Designing a nanobody against Mucispirillum TsaE

The target is the tRNA threonylcarbamoyladenosine biosynthesis protein TsaE from Mucispirillum: MKSEYILKTEEDTKNMAKEIAFDIKNKIIFLNGEIGAGKTTFTKYLVEAFGLKDEVCSPTFALENRYETENGLIIHFDLYRLKSEEELDMIGFYDTLKENATILIEWADKFNIEKYIKKYNIISFKIEDNNIRAVTIK

The starting nanobody, numbered sequentially rather than by an antibody scheme, is: QVQLVETGGGLVQPGGSLRLSCTASGFTVSNYFMTWYRQAPGKQRELVAVIQTVNDKTNYTDSVRGRFTISRDNTKNMVYLQMNSLKPEDTAVYYCNVFGLDSWGQGTQVTVSS

Predicted starting complex, target first:
Amino acid sequence: MKSEYILKTEEDTKNMAKEIAFDIKNKIIFLNGEIGAGKTTFTKYLVEAFGLKDEVCSPTFALENRYETENGLIIHFDLYRLKSEEELDMIGFYDTLKENATILIEWADKFNIEKYIKKYNIISFKIEDNNIRAVTIK
Amino acid sequence: QVQLVETGGGLVQPGGSLRLSCTASGFTVSNYFMTWYRQAPGKQRELVAVIQTVNDKTNYTDSVRGRFTISRDNTKNMVYLQMNSLKPEDTAVYYCNVFGLDSWGQGTQVTVSS
């Protein structure tokens, strides 16, 4: 898995998702970056690369989405709308992190959750000049 | 169009019980974390209870743990809050919601007084 990518087009995001899908399977991934930096687009293509089996009609405002795929369960959290660490505890967030799944967390830096998670990777999206995205994987 | 309608509130004496109901339309309650919030006069709306999607696991704030029970009926697309051993401090307007949604129903008033 490369540690850096330069994304000039949406197709580049799709190709990166395909390339790293095997390497991040069953891991906890923090998706960092400002609004519009490509996190949602990356998540879409990653779910496709895992082989989405079942597309259930559901609203897009959910805190947690679950995708059953040919390559296992993907659990996607978007913490943007959470108001407090108490709400995070109330939804059983840390218990969910123990599930056998690939877990993607947007806005992971909102609550310093890294203090309570021993093993994770970070994918950081940065908007550069000319609408290019610089991606760092740690 | 998402709609949530809360019913079942009322006036009850301390130690009494009420069962609140939430009728949901525009979405399937089993697909989401469903919640009950409450708002007492002059206070901020606070999360009271949550029921998770996959395993129906529940959680509660400390002030209601052991007294309140959240549940749902997926065949009727409804969520419930069973409130036992009610105390005057439980007096509030109660709202159900999908967790993270910033659109609220009218709520249902619960008043606990002697």

All structures and binding outcomes here come from computation, not measurement.

Does Y32I/L101E weaken the interaction between the binder and the target?

Prediction: No, it tightens greatly. In CDR1, Y32 rests against target S58, whereas the smaller I32 only grazes target S58 and F61. In CDR3, E101 keeps leucine's contact with target F61. Binder F27 also reaches that ring, and Q52 moves its hydrogen bond from the backbone of target I91 to target E64. Neither change can be credited alone. This candidate becomes the template, the design on which further changes are made.

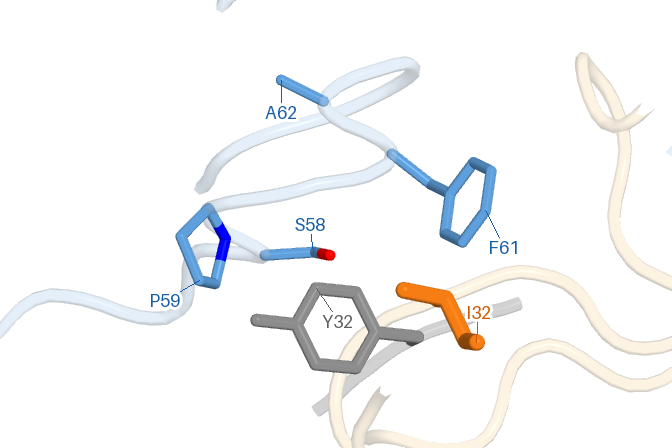
Y32I beside target S58, P59 and F61, with the old side chain gray, the new one orange and target residues blue. In every panel, a dashed line is a polar contact in that particular model; only those that persist from model to model count as bonds in the text.

Will the target be bound less tightly after F27I/I32V/F33R/V50M?

Prediction: Yes, far less tightly, and no reliable bound structure emerges. In the template, F27 touches target F61, F33 lies against target L63, E64 and I91, and V50 meets target M90. Charged arginine may suit this largely nonpolar surface poorly, but the cause is uncertain.

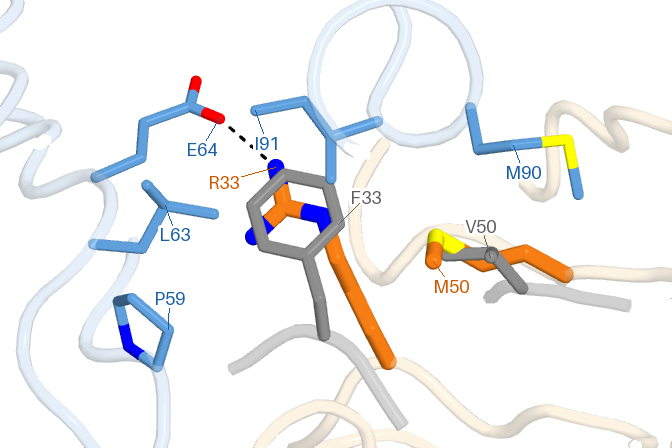
F33R and V50M near target L63, E64, M90 and I91.

How is the thermodynamic favourability of binding affected by V54N/K57R?

Prediction: It goes down sharply. In CDR2, V54 packs against target V56, while the polar N54 only brushes target R66. R57, like the lysine before it, hardly reaches target D95. The loss of nonpolar contact may contribute, as may the loss of binder D102's salt bridge to target K83.

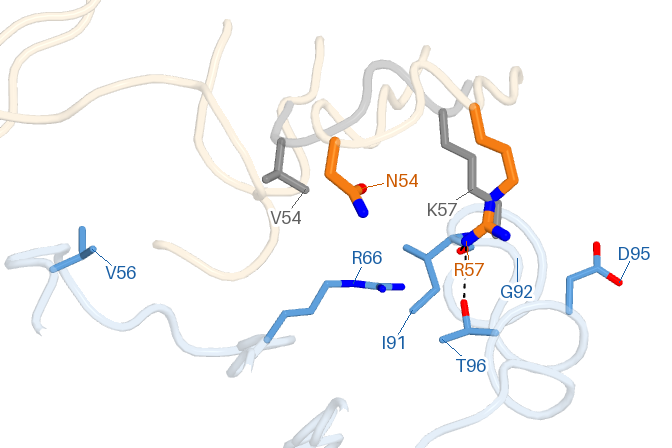
V54N and K57R with target V56, R66 and D95.

Does F33A/F99Y/G100W/D102W weaken the interaction?

Prediction: Yes, severely, and the binder cannot be placed with confidence. In the template's CDR3, F99 nestles among target L63, L82, E87 and I91, the G100 backbone hydrogen-bonds to target R81, and D102 pairs with target K83. Two tryptophans and an added hydroxyl may overcrowd this loop.

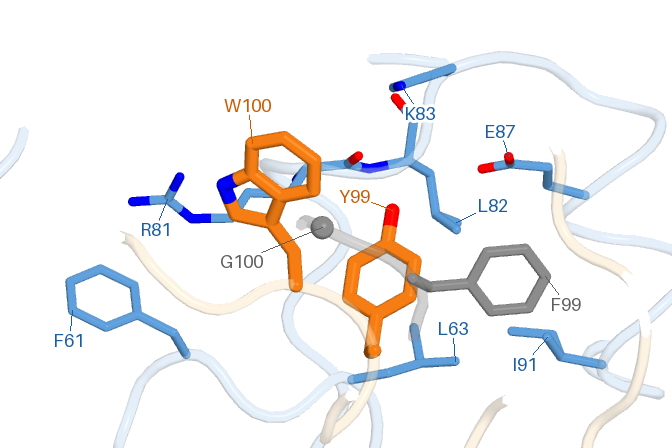
F99Y and G100W among target L63, R81, L82, E87 and I91.

Will the target be bound less tightly after V98H?

Prediction: No, about equally tightly. V98 in CDR3 touches target F61, while histidine finds no lasting partner. Binder E101 also leaves that ring, and I32 gains contact with target S58. The valine's contact seems dispensable here, but without a gain the template stays.

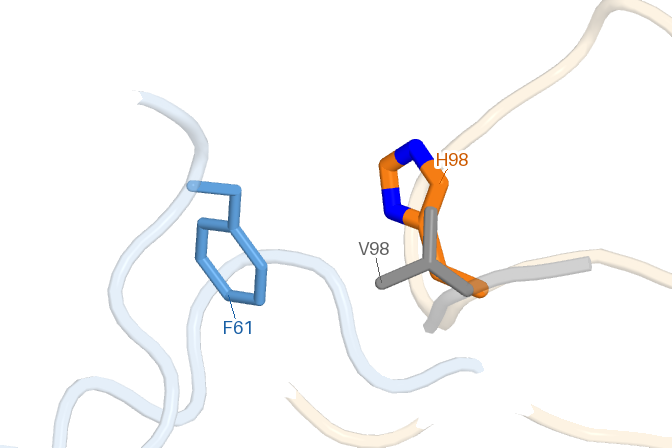
V98H beside target F61.

How is the favourability of binding affected by V50I/Q52F?

Prediction: It falls steeply. In CDR2, I50 keeps valine's contact with target M90. F52 lies against target E64 and R66 but cannot form glutamine's hydrogen bond to the former, and binder G100 loses its bond to target R81. Covering charged groups with an aromatic ring may be costly.

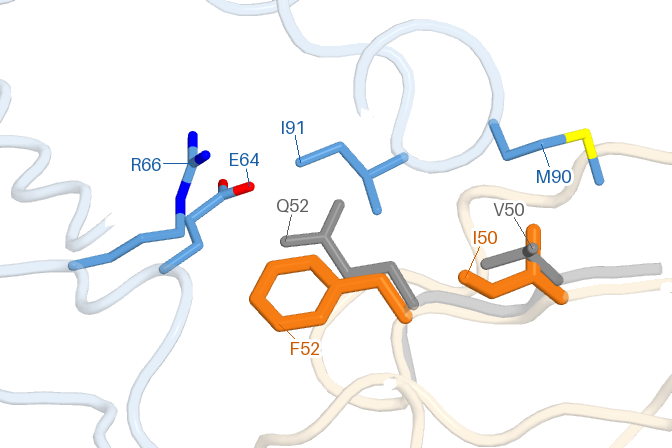
V50I and Q52F with target E64, R66, M90 and I91.

Does F27M/Q52K weaken the interaction?

Prediction: Yes, it weakens it. The binder shifts, and M27 lacks phenylalanine's hold on target F61. K52 replaces the hydrogen bond to target E64 with a salt bridge and also bonds to target T96, but it sits near the positive target R66. Repulsion and lost packing may outweigh the new bonds.

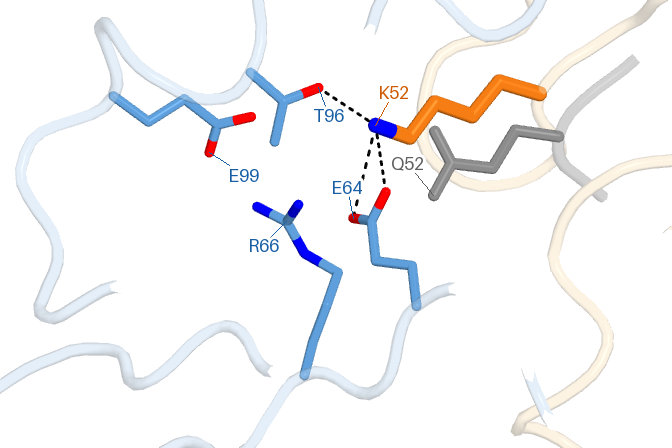
Q52K among target E64, R66, T96 and E99.

Will the target be bound less tightly after G100P/D102Y?

Prediction: No, about as tightly as before. P100 trades glycine's backbone hydrogen bond for packing against target F61, L63 and R81. Y102 gives up the salt bridge to target K83 but lies against it and hydrogen-bonds to target E87. Binder V2, F27 and V98 all leave target F61, so gains and losses plausibly cancel. The template is unchanged.

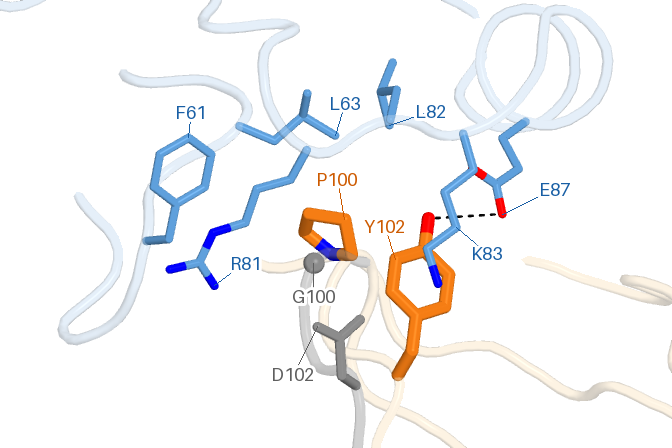
G100P and D102Y with target F61, L63, R81, K83 and E87.

How is the thermodynamic favourability of binding affected by I32H/N59H?

Prediction: It goes down. H32 adds a hydrogen bond to target S58. In CDR2, H59 stays against target M90 but exchanges asparagine's bond to that residue's backbone for one to target D95. Binder V2 and F27 lose target F61. The new hydrogen bonds apparently do not repay what is given up.

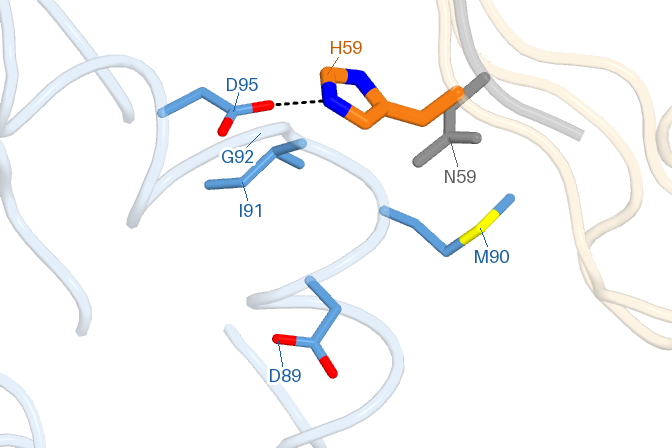
N59H near target M90, G92 and D95.

Does N31L weaken the interaction?

Prediction: Yes, greatly. N31 in CDR1 rests on target V56, whereas leucine settles against target P59, and binder V2, F27 and V98 lose target F61. Leucine may pull the loop out of place, though the contacts cannot fully explain the drop, since G100P/D102Y tolerates the same losses at that ring.

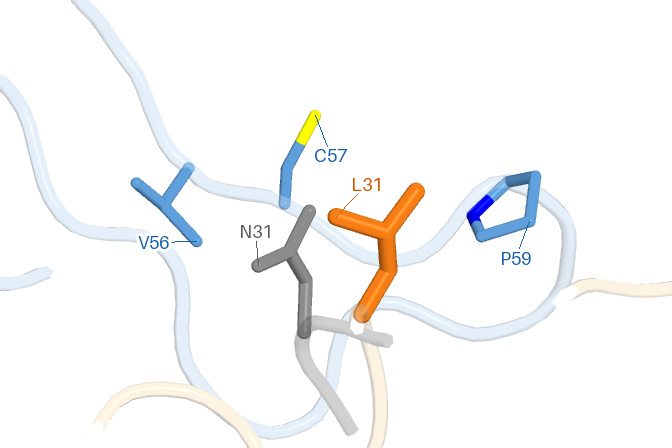
N31L beside target V56, C57 and P59.

Will the target be bound less tightly after I32Y/N59L/F99L/G100N?

Prediction: Yes, much less tightly, with no dependable model of the complex. L59 lacks the amide with which N59 can bond to the backbone of target M90, and branched L99 may fit between target L63, L82 and I91 less well than phenylalanine. Both explanations are tentative.

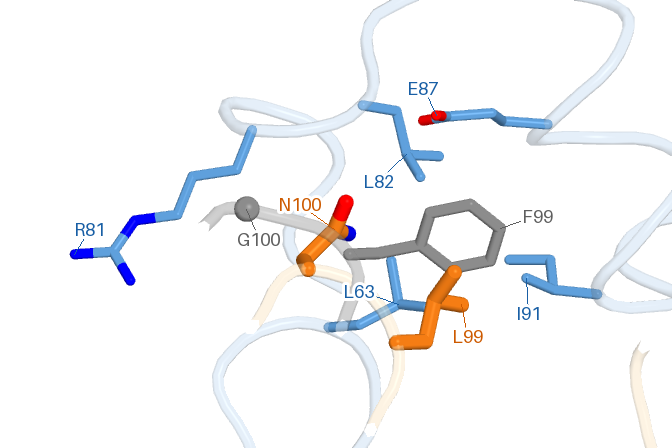
F99L and G100N with target L63, R81, L82 and I91.

How is the favourability of binding affected by F33L/K57I/N59Y/F99L?

Prediction: It drops a long way, and the binder's position is again uncertain. The template's F33 and F99 both press on target L63 and I91, so shrinking them together may leave gaps. Replacing N59 could also cost its bond to target M90, while K57 has little contact to lose.

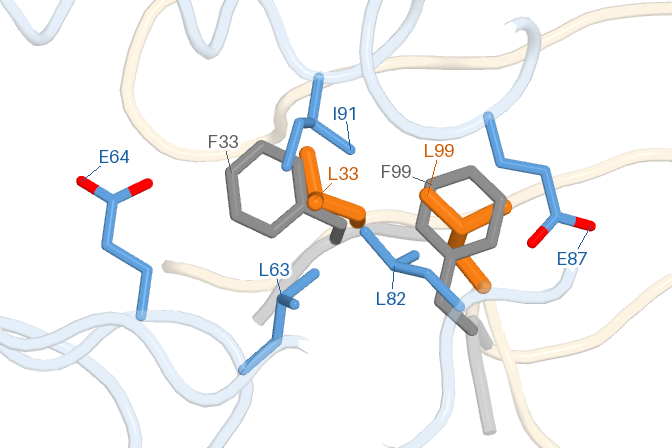
F33L and F99L around target L63, E64, L82 and I91.

Does G100L weaken the interaction?

Prediction: No, it is essentially unaffected. Leucine keeps the backbone hydrogen bond to target R81 and adds packing against target F61, R81 and L82. Binder V2 and F27 release target F61, however, and Y37 loses its bond to target E87. There seems to be room for a side chain here, but this one brings no net benefit and is not kept.

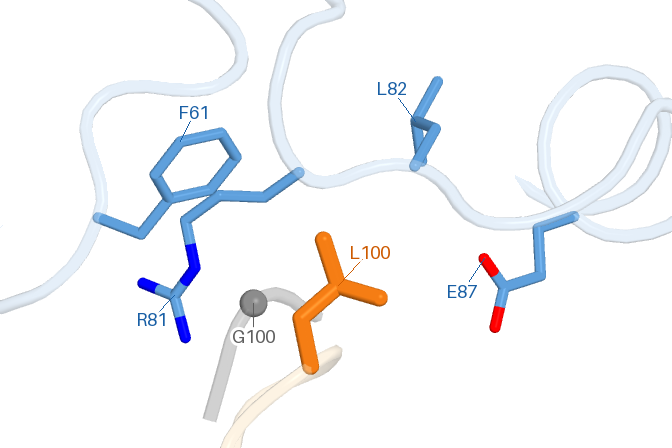
G100L among target F61, R81, L82 and E87.

Will the target be bound less tightly after I32V/F33N/N59T/G100P?

Prediction: No, about equally tightly. The binder shifts, V32 meets target F61, and P100 meets target L63. N33 retains phenylalanine's contact with target I91 and hydrogen-bonds to target E64. T59 scarcely reaches target M90, but binder Q52 takes over the bond to that backbone, which may compensate. The template stays as it is.

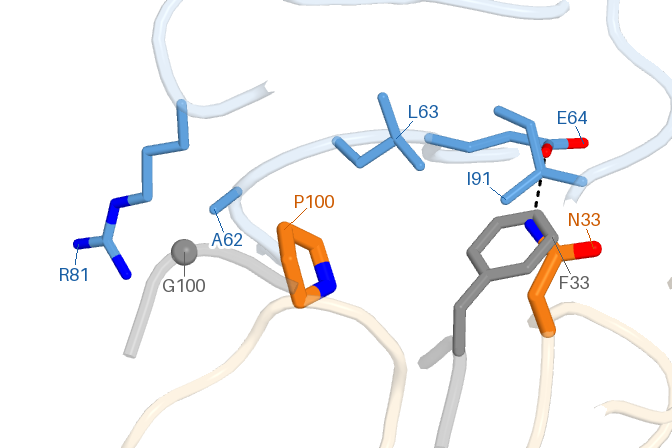
F33N and G100P with target L63, E64, R81 and I91.

How is the thermodynamic favourability of binding affected by F99M?

Prediction: It goes up. Methionine touches the same target residues as phenylalanine: L63, L82, E87 and I91. Its flexible, unbranched chain may follow this mostly hydrophobic surface more closely than a rigid ring. Binder E101 gains a salt bridge to target R81 as G100 loses its bond there, and I32 settles onto target F61. This candidate becomes the template.

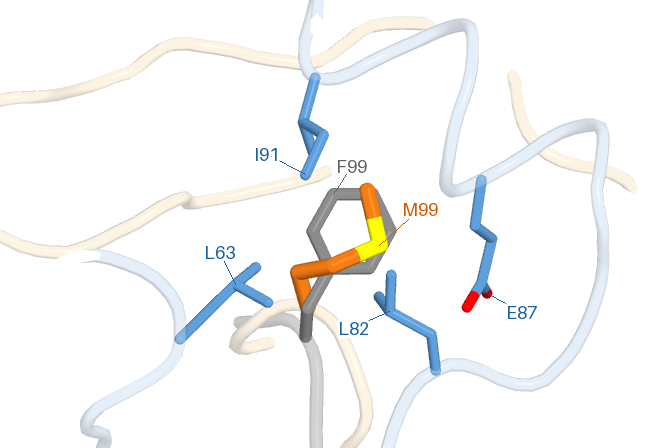
F99M among target L63, L82, E87 and I91.

Does N31S/F33S/Q52I/G100A weaken the interaction?

Prediction: No, it tightens. The binder shifts, and I52 gives up glutamine's bond to target E64 to pack against target I91 and G92. The small S33 still touches target I91 and may make room for this move. A100 rests on target R81 and restores the backbone bond to it, while S31 leaves target V56 and only skims target R66. The gain belongs to the changes as a set, and all pass into the template.

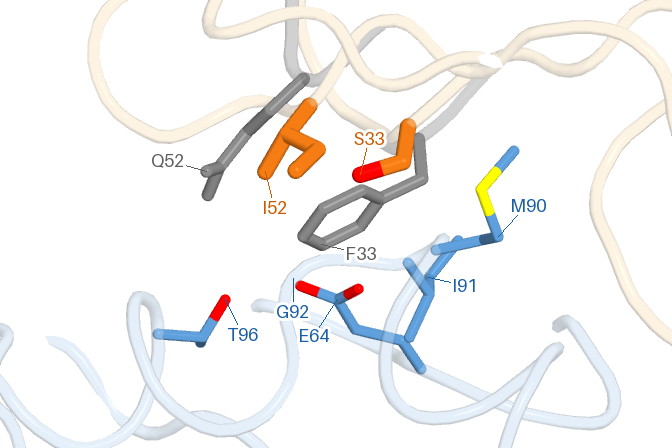
Q52I and F33S near target E64, I91 and G92, with the old binder laid onto the new pose.

Will the target be bound less tightly after V54I/N59L/E101I/D102N?

Prediction: Yes, far less tightly, and no trustworthy bound arrangement is found. In the template, V54 touches target T96 and E99, N59 and E101 hydrogen-bond to the backbones of target M90 and A62 respectively, and D102 forms a salt bridge with target R81. Removing those polar links together is a plausible cause.

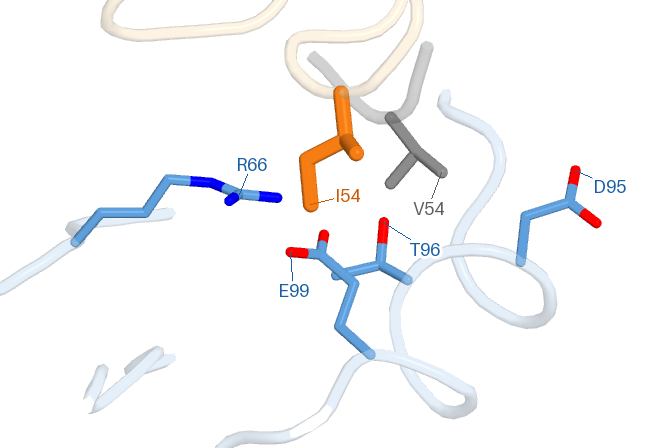
V54I near target R66, T96 and E99, with the candidate laid onto the earlier design's pose.

How is the favourability of binding affected by A100G/E101L?

Prediction: It goes down markedly. Glycine loses alanine's packing and backbone bond at target R81. L101 moves to target P59, giving up glutamate's contact with target F61 and its bond to the backbone of target A62. Binder F27, I32 and V98 also lose target F61, suggesting that A100 and E101 together help seat the surrounding loops.

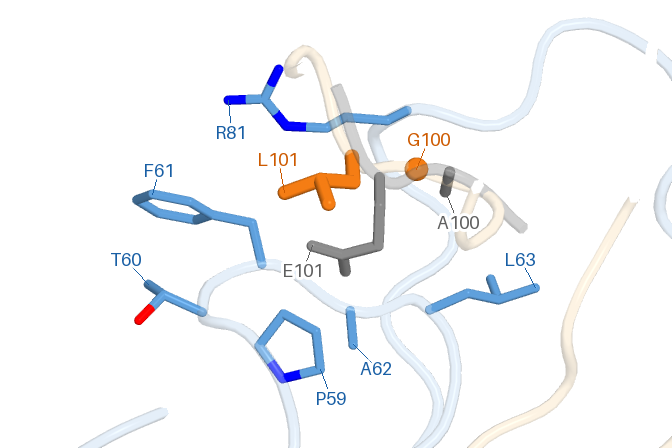
A100G and E101L with target P59, F61, A62 and R81.

The best design overall carries N31S/Y32I/F33S/Q52I/F99M/G100A/L101E. Its interface is modelled with confidence, and it is predicted to bind far better than the starting nanobody: QVQLVETGGGLVQPGGSLRLSCTASGFTVSSISMTWYRQAPGKQRELVAVIITVNDKTNYTDSVRGRFTISRDNTKNMVYLQMNSLKPEDTAVYYCNVMAEDSWGQGTQVTVSS

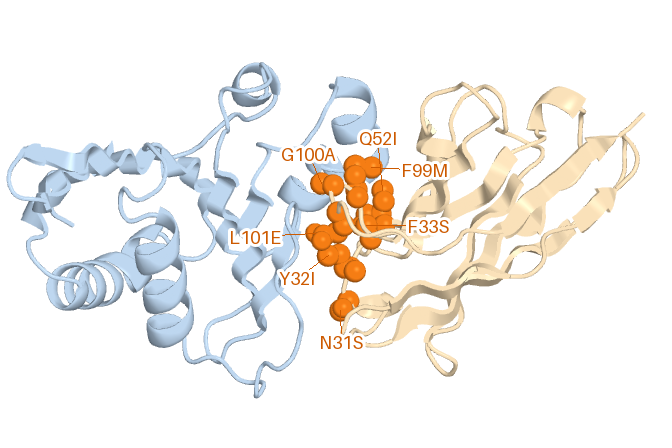
The whole final complex, with the target pale blue, the binder pale orange and side chains that differ from the start as orange spheres.

The predictions favour a binder that covers two largely hydrophobic areas. One is target F61, surrounded by binder F27, I32, V98 and E101, though some of these contacts can be traded for others. The other spans target L63, L82, M90 and I91, met by the nonpolar binder residues L47, V50, I52 and M99. Flexible methionine at binder position 99 is the only improvement traced to a single change. Small residues at binder positions 31, 33 and 100 are favoured in combination with I52.

Around that packing, the predictions favour polar links from binder to target: T53 to R66, K57 to D95, N59 to the M90 backbone, E101 to the A62 backbone, and both D102 and the A100 backbone to R81.

They argue against leucine at binder position 31. Less certainly, because these changes come in groups, they also disfavour phenylalanine or lysine at 52, leucine at 99 or 101, and larger residues in place of N59. An added contact is expected to help only when it is worth more than those it displaces.